# Shaping a nanobody against a bacterial nucleotidyltransferase

The starting design is a nanobody that lies against a bacterial nucleotidyltransferase, using its CDR2 and CDR3 loops and part of its framework. All structures and changes in binding described here are computed predictions, not measurements.

Target sequence: MLSKEDIKQVLLEKRTELERFGIKRIGIFGSFVRNEQKPDSDLDIMVEYLPGQKTFQNYMQFAFFLEDTFQRKIDLVTPESISKYIYPYVKKEIEYVSLVA

Starting nanobody: QVQLQESGGGLVQPGGSLRLSCAASGRTFSNYIMSWFRQAPGKEREFVAVALGTNGSKFYADSVQGRFTVSRDDAKNTVYLQMNSLKPEDTAVYYCAILDYFADDSDDEYWGQGTQVTVSS

Modelled complex:
């Protein structure tokens, strides 16, 4: 079964693609980080963009890239898209991926 | 524009159960995140639970963790709240809301009309 360690390793291997998308930081949260995932679980991802790099097209293309990479639905959010009500819960559990090998 | 309609509220004794539903209409894409809030008389509206999607992650306020279960049916654009082991302090108007979005930087906020839940002997 896909694990958070597997996801982190794949994202590290894809760091050149992440840089091309203008990604400053990327993190995993939700069932995968809690080790509660099921075979059909969505993968919950938070991304932070470098200044000026976020566009709707770039965000959507990145979501498609992640879905293709992990072969499952990706719940892709940014700090800006998450309300003050749920962000604290995400922040408590989020695990960021080290992109420096 | 999105319209939200809650249902399933009512009067129940302590220890009882209720199941709330909230259907969203007026938009064809399911890129929004549906959540539950509640407001007791004289108190501020507070977060209860959120489900990111049918198979997505769920988060709960500490006060309801272990007693309430949130779920979402993306095909029906409907979110549910199963409330078990109800206590008098759960008495409130329960609202569903869209405050959060996937793959989008929208700031739009939508709230339902609310459904009353009363827990009393």
């Amino acid at each position: 079964m896909l694990s958070k360690e597997d996801i982190k390793q794949v994202l590290l291997e894809k760091r050149t693609e992440l840089e091309r998308f203008g990604i400053k930081r990327i993190g995993i949260f939700g069932s995968f980080v809690r080790n509660e995932q099921k075979p059909d679980s969505d993968l919950d991802i938070m991304v932070e963009y470098l200044p000026g790099q976020k566009t709707f097209q770039n965000y959507m293309q990145f979501a498609f890239f992640l879905e293709d990479t992990f072969q499952r639905k990706i719940d892709l959010v940014t700090p800006e898209s998450i309300s003050k009500y749920i962000y604290p819960y995400v922040k408590k559990e989020i695990e960021y991926v080290s992109l420096v090998a | 524009q999105v319209q939200l309609q809650e249902s399933g509220g009512g009067l129940v004794q302590p220890g009882g159960s209720l199941r709330l539903s909230c259907a969203a209409s007026g938009r064809t894409f399911s890129n929004y995140i549906m959540s539950w809030f509640r407001q007791a008389p004289g108190k501020e509206r507070e977060f209860v639970a959120v489900a990111l999607g049918t198979n997505g992650s769920k988060f709960y306020a500490d006060s309801v963790q272990g007693r309430f279960t949130v779920s979402r049916d993306d095909a029906k654009n409907t979110v549910y709240l199963q409330m078990n082991s109800l206590k008098p302090e759960d008495t409130a108007v329960y609202y569903c809301a869209i405050l959060d979005y996937f793959a989008d930087d929208s700031d739009d906020e939508y709230w339902g009309q609310g459904t009353q839940v009363t827990v009393s002997s």

Numbering runs sequentially along each chain, without an antibody scheme. The binder's CDR2 meets the target's Phe29 and its polar stretch from Asp40 to Asp44, while CDR3 reaches Tyr59, Asp75 and Ser81 to Ile86. Framework residues Phe37 and Phe47 rest against the target's Tyr85. Each design is compared with the running best, initially this starting nanobody.

## Design 1

Problem: The binder's Asn55 touches target Asp40 and Ser41 and pairs backbones with Asp42; its Asp104 grazes target Tyr59 and Ser81. What does N55V/D104F do?

Solution: Predicted binding is much weaker, and no reliable pose emerges. Valine may suit the polar loop poorly, but the two substitutions cannot be separated.

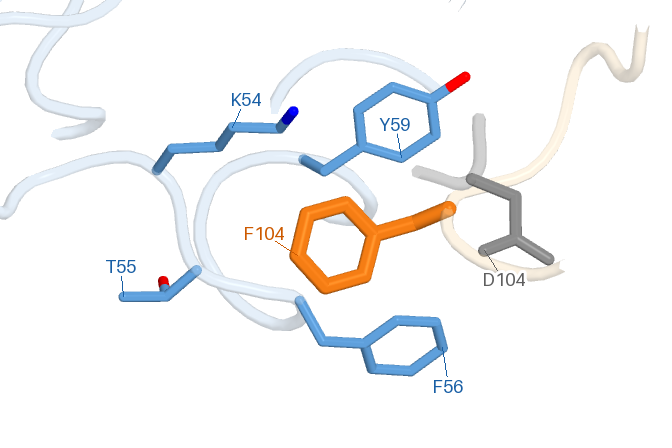
D104F near target Lys54, Thr55, Phe56 and Tyr59, with the old side chain gray, the new one orange and target residues blue. Dashes in these pictures mark polar contacts in a single prediction; the text follows the consensus of the predictions, so the two can differ.

## Design 2

Problem: The binder's Ser57 lies against target Gly30 and hydrogen-bonds to Asp44 and the Ser31 backbone. How does S57K fare?

Solution: The modelled binding is far weaker, with no trustworthy placement. Lysine could complement an aspartate, but is probably too long for this site.

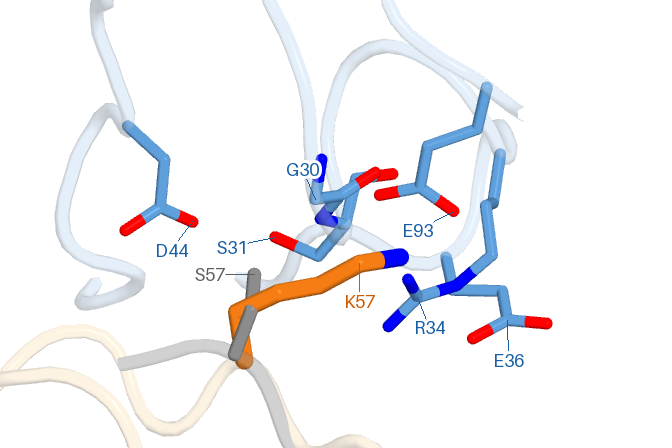
S57K laid onto the earlier design's pose, near target Gly30, Ser31 and Asp44.

## Design 3

Problem: The binder's Leu52 rests against target Phe29 and Asp75. What follows from L52T?

Solution: Predicted binding becomes much weaker, and the pose is uncertain. Shorter and more polar, threonine probably cannot replace leucine's hydrophobic contact with Phe29.

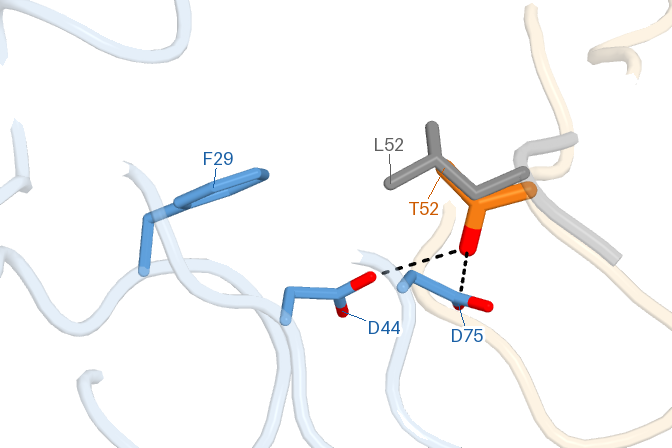
L52T with target Phe29, Asp44 and Asp75.

## Design 4

Problem: The binder's Leu99 touches target Tyr85, and its Asp104 skims Tyr59 and Ser81. What is the effect of L99K/D104V?

Solution: Predicted binding is stronger, and this becomes the running best. Lys99 hydrogen-bonds to the target's Glu80 backbone and touches Ser81, while Val104 only brushes Lys54 and Glu80. The binder's Tyr101 gains a hydrogen bond to target Asp75, and its Asp100 lets go of Ser83. CDR3 seems to settle differently, though neither substitution can be credited alone.

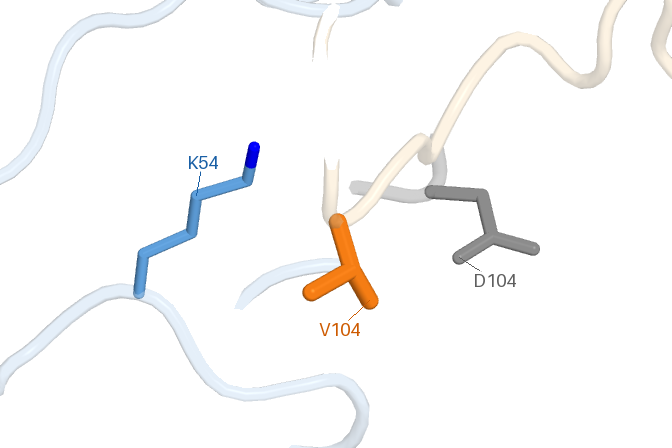
D104V near target Lys54, with the old binder laid onto the new pose.

## Design 5

Problem: The binder's Leu52 touches target Phe29 and Asp75, its Asn55 holds the loop from Asp40 to Asp42, and its Asp100 now just grazes Ser81. How does L52F/N55R/D100G compare?

Solution: The trio gives stronger predicted binding and is carried forward. Phe52 reaches target Phe29, Val77, Ile82, Ile86 and Val90. Arg55 forms a salt bridge with target Asp40 and keeps the backbone pairing, while Gly100 contributes little contact. Filling a hydrophobic hollow and complementing an acidic loop are both plausible gains, but their shares are unknown.

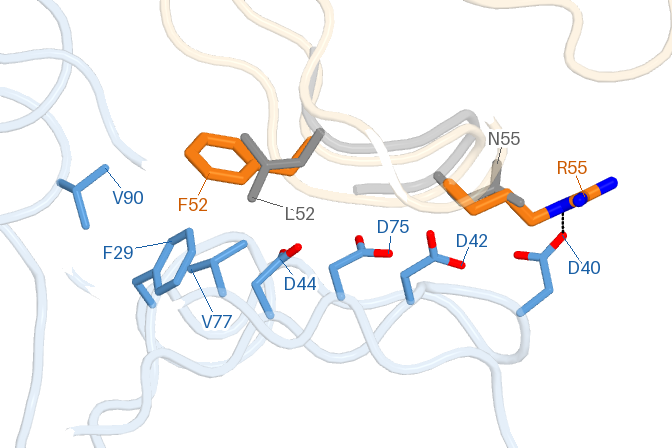
L52F/N55R with target Phe29, Asp40, Asp42, Val77 and Val90.

## Design 6

Problem: The binder's Ile33 touches target Val77 and Ser81, and its Phe59 meets Phe29, Tyr89, Val90 and Glu93. Its Tyr101 runs along target Asp75 to Thr78, hydrogen-bonding at both ends. What does I33R/F59Y/Y101I do?

Solution: Binding is predicted to be far weaker, without a dependable pose. A charge beside Val77, an added hydroxyl in a largely hydrophobic site or the loss of the Tyr101 ring could each be responsible.

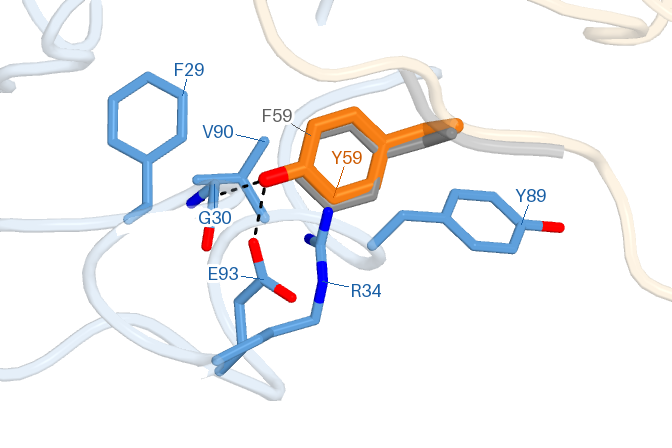
F59Y with target Phe29, Tyr89, Val90 and Glu93.

## Design 7

Problem: The binder's Phe52 occupies the hollow by target Phe29, and its Tyr101 follows Asp75 to Thr78. What happens with F52M/Y101T?

Solution: Much weaker binding is predicted. Met52 retains only target Phe29. Thr101 gains a hydrogen bond to target Tyr59 but loses Asp75, Leu76 and the backbone pairing with Thr78. Replacing both rings probably leaves too much surface uncovered.

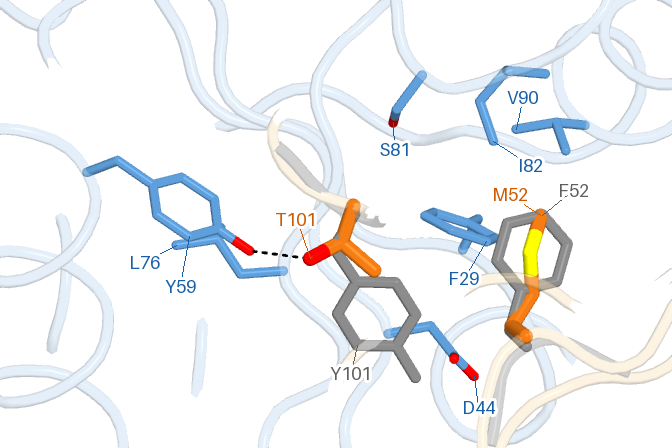
F52M/Y101T with target Phe29, Tyr59, Leu76, Ile82 and Val90.

## Design 8

Problem: The binder's Gly56 hydrogen-bonds through its backbone to target Asp42. How does G56D fare?

Solution: Predicted binding is much weaker. Asp56 finds hydrogen bonds to target Ser31 and Ser41, but the binder loses backbone bonds from Arg55 to Asp42 and from Ser57 to Asp44. The side chain probably distorts the turn, and it brings negative charge to an acidic region.

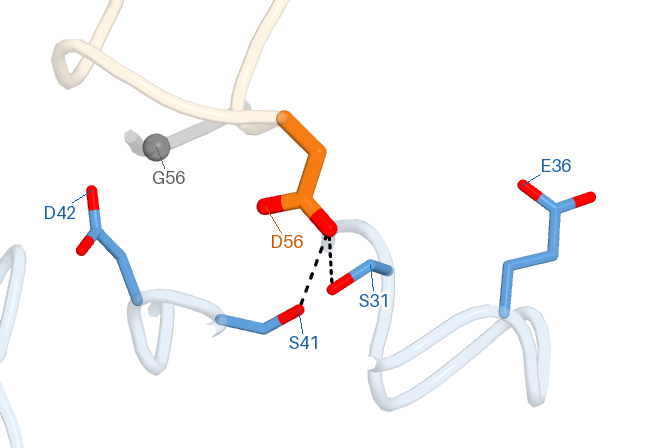
G56D near target Ser31, Ser41 and Asp42, with the old binder laid onto the new pose.

## Design 9

Problem: The binder's Gly56 bonds to target Asp42, its Phe102 lies against Lys54, Thr55, Phe56 and Tyr59, and its Ala103 contacts Lys54 and Ser81. What follows from G56K/F102H/A103N?

Solution: The computed binding is far weaker, and no pose is convincing. With aspartate also disfavored at binder position 56, any side chain there may be a burden, although the CDR3 substitutions could contribute.

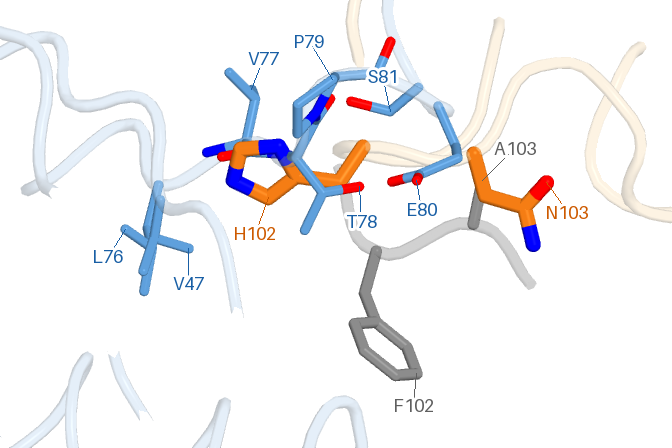
F102H/A103N laid onto the earlier design's pose, near target Val77, Thr78, Glu80 and Ser81.

## Design 10

Problem: The binder's Ser35 just brushes target Ile86. What does S35R do?

Solution: It makes predicted binding much weaker. Arg35 reaches Ile86, but the binder's Phe37 loses that residue and its Lys99 loses the bond to target Glu80. A bulky, charged group probably crowds this hydrophobic surface.

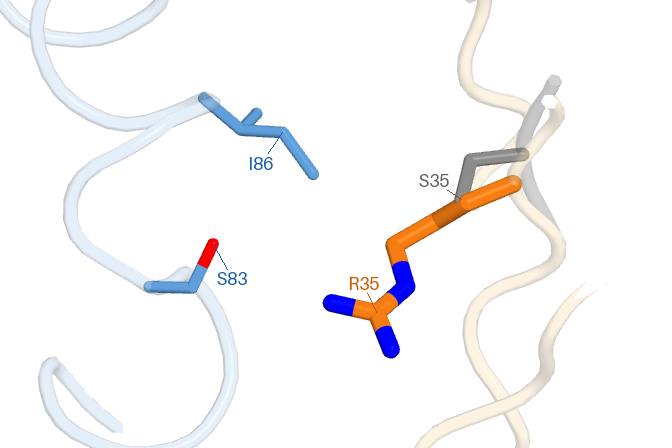
S35R with target Ser83 and Ile86.

## Design 11

Problem: The binder's Ser57 now touches target Phe29 and hydrogen-bonds to Asp44 through both backbone and side chain. What is the effect of S57A?

Solution: Predicted binding is stronger, making this the running best. Ala57 keeps the backbone bond and nestles against target Phe29 and Asp44. The hydroxyl's bond may not have repaid the cost of shedding water. Together with S57K, this suggests a site that prefers a small side chain.

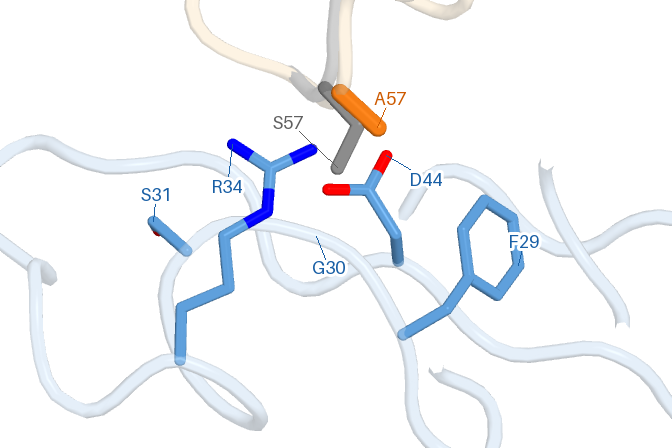
S57A with target Phe29, Gly30 and Asp44.

## Design 12

Problem: The binder's Gly53 skims target Asp42 and Asp75, its Phe59 meets Phe29, Tyr89, Val90 and Glu93, and its Ala103 contacts Lys54 and Ser81. How does G53K/F59W/A103Y compare?

Solution: Far weaker binding is predicted, and the placement is unreliable. All three substitutions add bulk, so crowding is plausible, though its location is unclear.

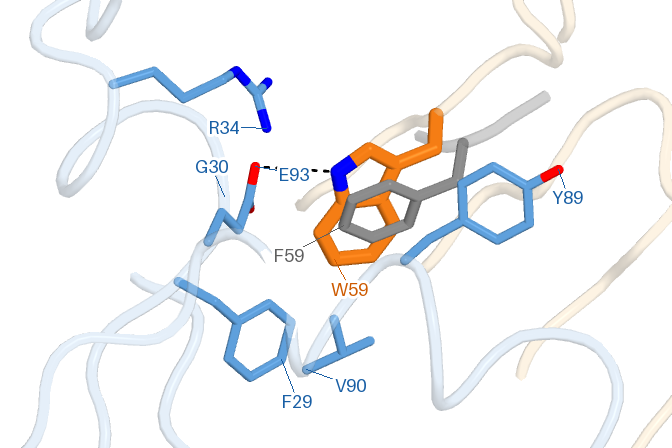
F59W with target Phe29, Tyr89, Val90 and Glu93.

## Design 13

Problem: The binder's Phe102 covers target Lys54, Thr55, Phe56 and Tyr59. What happens with F102S?

Solution: Predicted binding is weaker. Ser102 keeps only target Tyr59, and a new contact between binder Val104 and target Phe56 does not compensate. This partly aromatic patch apparently rewards a broad ring.

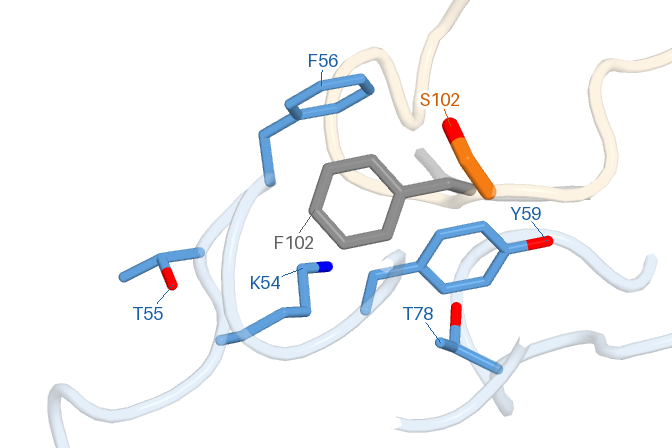
F102S with target Lys54, Thr55, Phe56 and Tyr59.

## Design 14

Problem: The binder's Gly100 makes only glancing contact with target Ser81. What does G100N do?

Solution: Predicted binding is essentially unchanged, and glycine stays. Asn100 forms a backbone hydrogen bond to Ser81, while binder Phe37 loses target Ile86 and binder Lys58 loses its bond to target Arg34. The side chain itself seems to matter little.

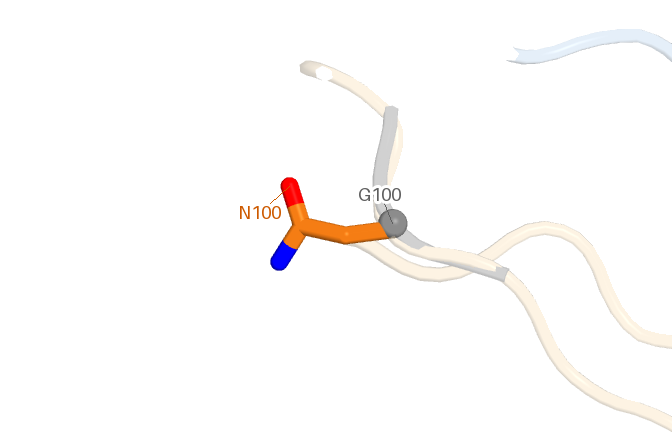
G100N, with no target residue close enough to be drawn.

## Design 15

Problem: The binder's Asn31 grazes target Lys73, and its Ser35 grazes Ile86. How does N31W/S35F fare?

Solution: The pair has weaker predicted binding. Trp31 reaches target Tyr59 and Met60, and Phe35 reaches Ser83 and Ile86. However, binder Phe52 loses target Val90, and Phe37 and Lys58 also lose contacts. As with S35R, bulk at position 35 may displace neighbors, though Trp31 could share the blame.

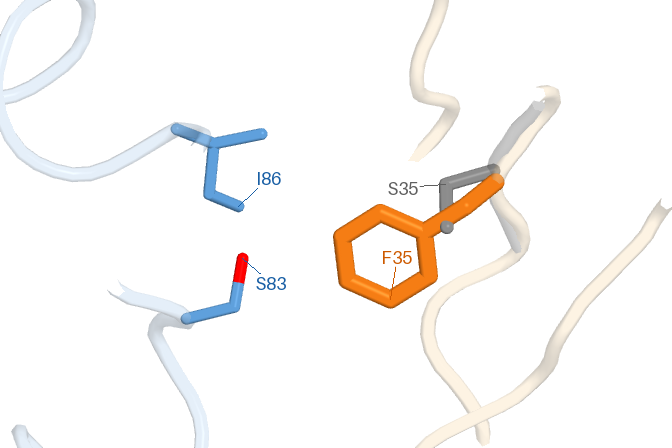
S35F with target Ser83 and Ile86.

## Design 16

Problem: The binder's Ile33 touches target Val77 and Ser81, its Phe52 fills the hollow by Phe29, and its Tyr101 bonds to Lys73, Asp75, Thr78 and Ser81. What follows from I33L/F52W/Y101V?

Solution: Predicted binding is much weaker, with no credible pose. Tryptophan may overfill the hollow. Valine also resembles the isoleucine and threonine tried at position 101 in branching close to the backbone, but none was tested alone.

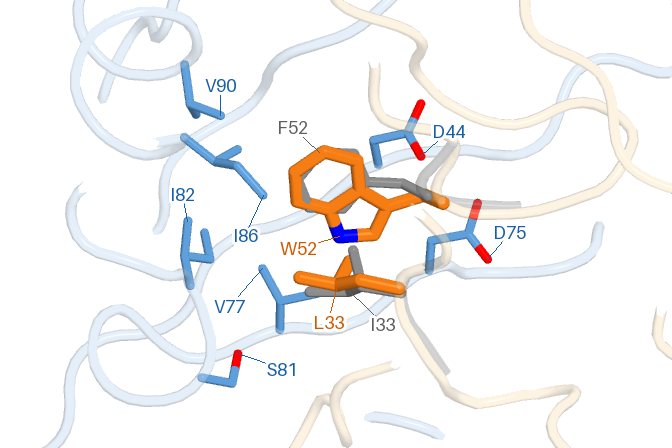
I33L/F52W with target Val77, Ser81, Ile82, Ile86 and Val90.

## Design 17

Problem: The binder's Lys99 bonds to the target's Glu80 backbone and touches Ser81, and its Phe102 covers the patch around Phe56 and Tyr59. What does K99Y/F102M do?

Solution: The modelled binding is weaker. Met102 touches the same target residues as phenylalanine, while Tyr99 gives up Glu80 and Ser81 for Ser83. The lost hydrogen bond is a possible cause, as is a looser fit by flexible methionine.

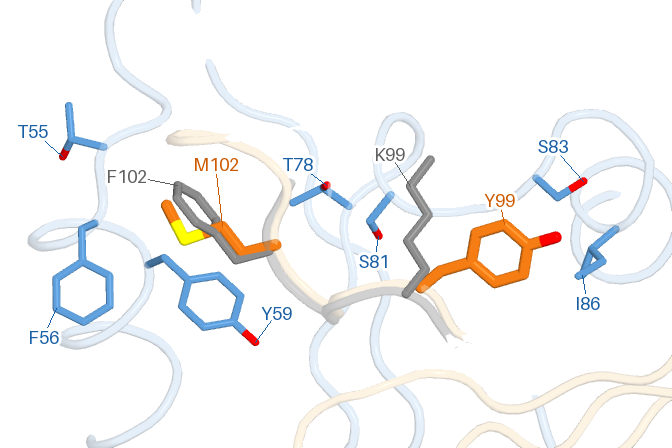
K99Y/F102M with target Phe56, Tyr59, Ser81 and Ser83.

## Design 18

Problem: The binder's Gly56 bonds to target Asp42, its Lys99 to Glu80, and its Phe102 lies against Phe56 and Tyr59. How does G56R/K99Q/F102D compare?

Solution: Binding is predicted to be far weaker, and the pose is in doubt. The design removes the turn's glycine, a positive charge and an aromatic contact at once, and any of these losses could matter.

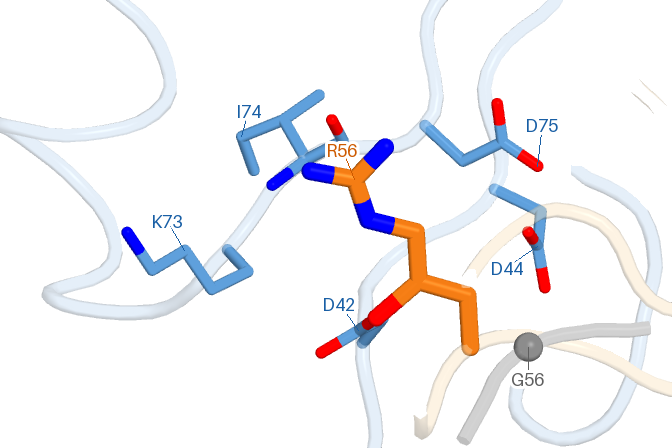
G56R with target Asp42, Asp44, Lys73 and Asp75.

## Design 19

Problem: The binder's Lys99 contacts target Glu80 and Ser81, and its Tyr101 extends along Asp75 to Thr78, with side-chain bonds to Lys73 and Asp75. What is the effect of K99R/Y101H?

Solution: Predicted binding holds about level, so the running best stands. Arg99 reproduces lysine's contacts. His101 loses the side-chain bonds but still touches target Asp75 and Val77 and keeps its backbone bonds to Thr78 and Ser81. A flat ring and the backbone pairing may matter more than tyrosine's hydroxyl.

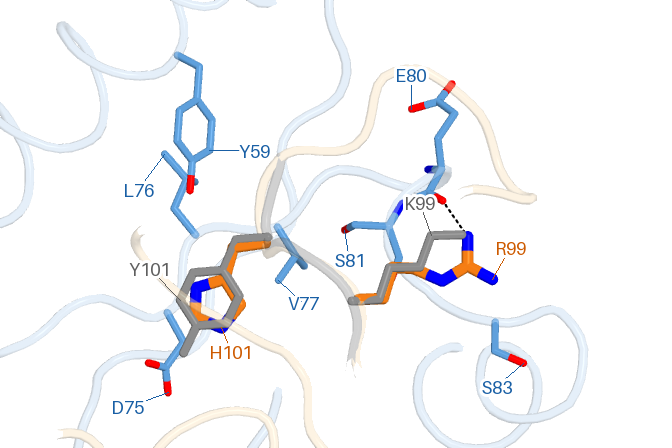
K99R/Y101H with target Asp75, Val77, Glu80 and Ser81.

## The final design

The best overall is design 11, carrying L52F/N55R/S57A/L99K/D100G/D104V. Its predicted binding is much stronger than the starting nanobody's, and its interface is modelled with confidence.

Final sequence: QVQLQESGGGLVQPGGSLRLSCAASGRTFSNYIMSWFRQAPGKEREFVAVAFGTRGAKFYADSVQGRFTVSRDDAKNTVYLQMNSLKPEDTAVYYCAIKGYFAVDSDDEYWGQGTQVTVSS

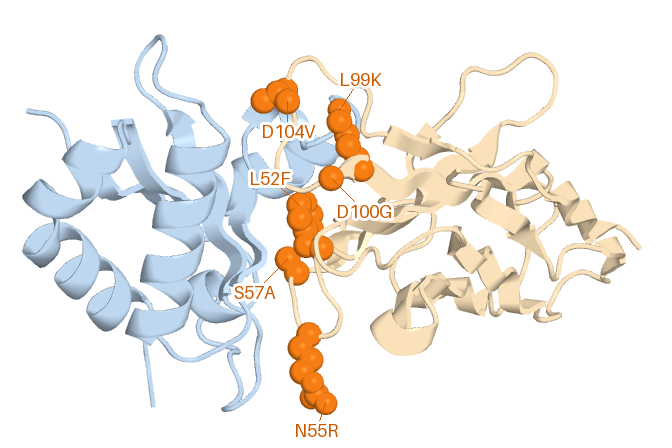
The whole final complex, with the target pale blue, the binder pale orange and side chains that differ from the start as orange spheres.

## What this target wants

The predictions favor a hydrophobic center, with binder Phe52 in the hollow formed by target Phe29, Val77, Ile82, Ile86 and Val90, flanked by binder Ile33, Phe37, Phe47, Val50 and Phe59. Against the target's acidic Asp40 to Asp44 stretch, they favor a compact turn with intact backbone bonds: arginine at binder position 55, glycine at 56 and alanine at 57.

In CDR3, they favor lysine or arginine at 99 to reach the target's Glu80 backbone, a flat ring at 101 along Asp75 to Thr78, and phenylalanine at 102 against target Phe56 and Tyr59. Position 100 accepts glycine or asparagine.

They disfavor bulk at binder positions 35 and 57, replacing Gly56, and small polar residues at 52 or 102. The preferences at 55, 99 and 101, like those for Phe52 and Phe59, rest on combined substitutions and are less certain.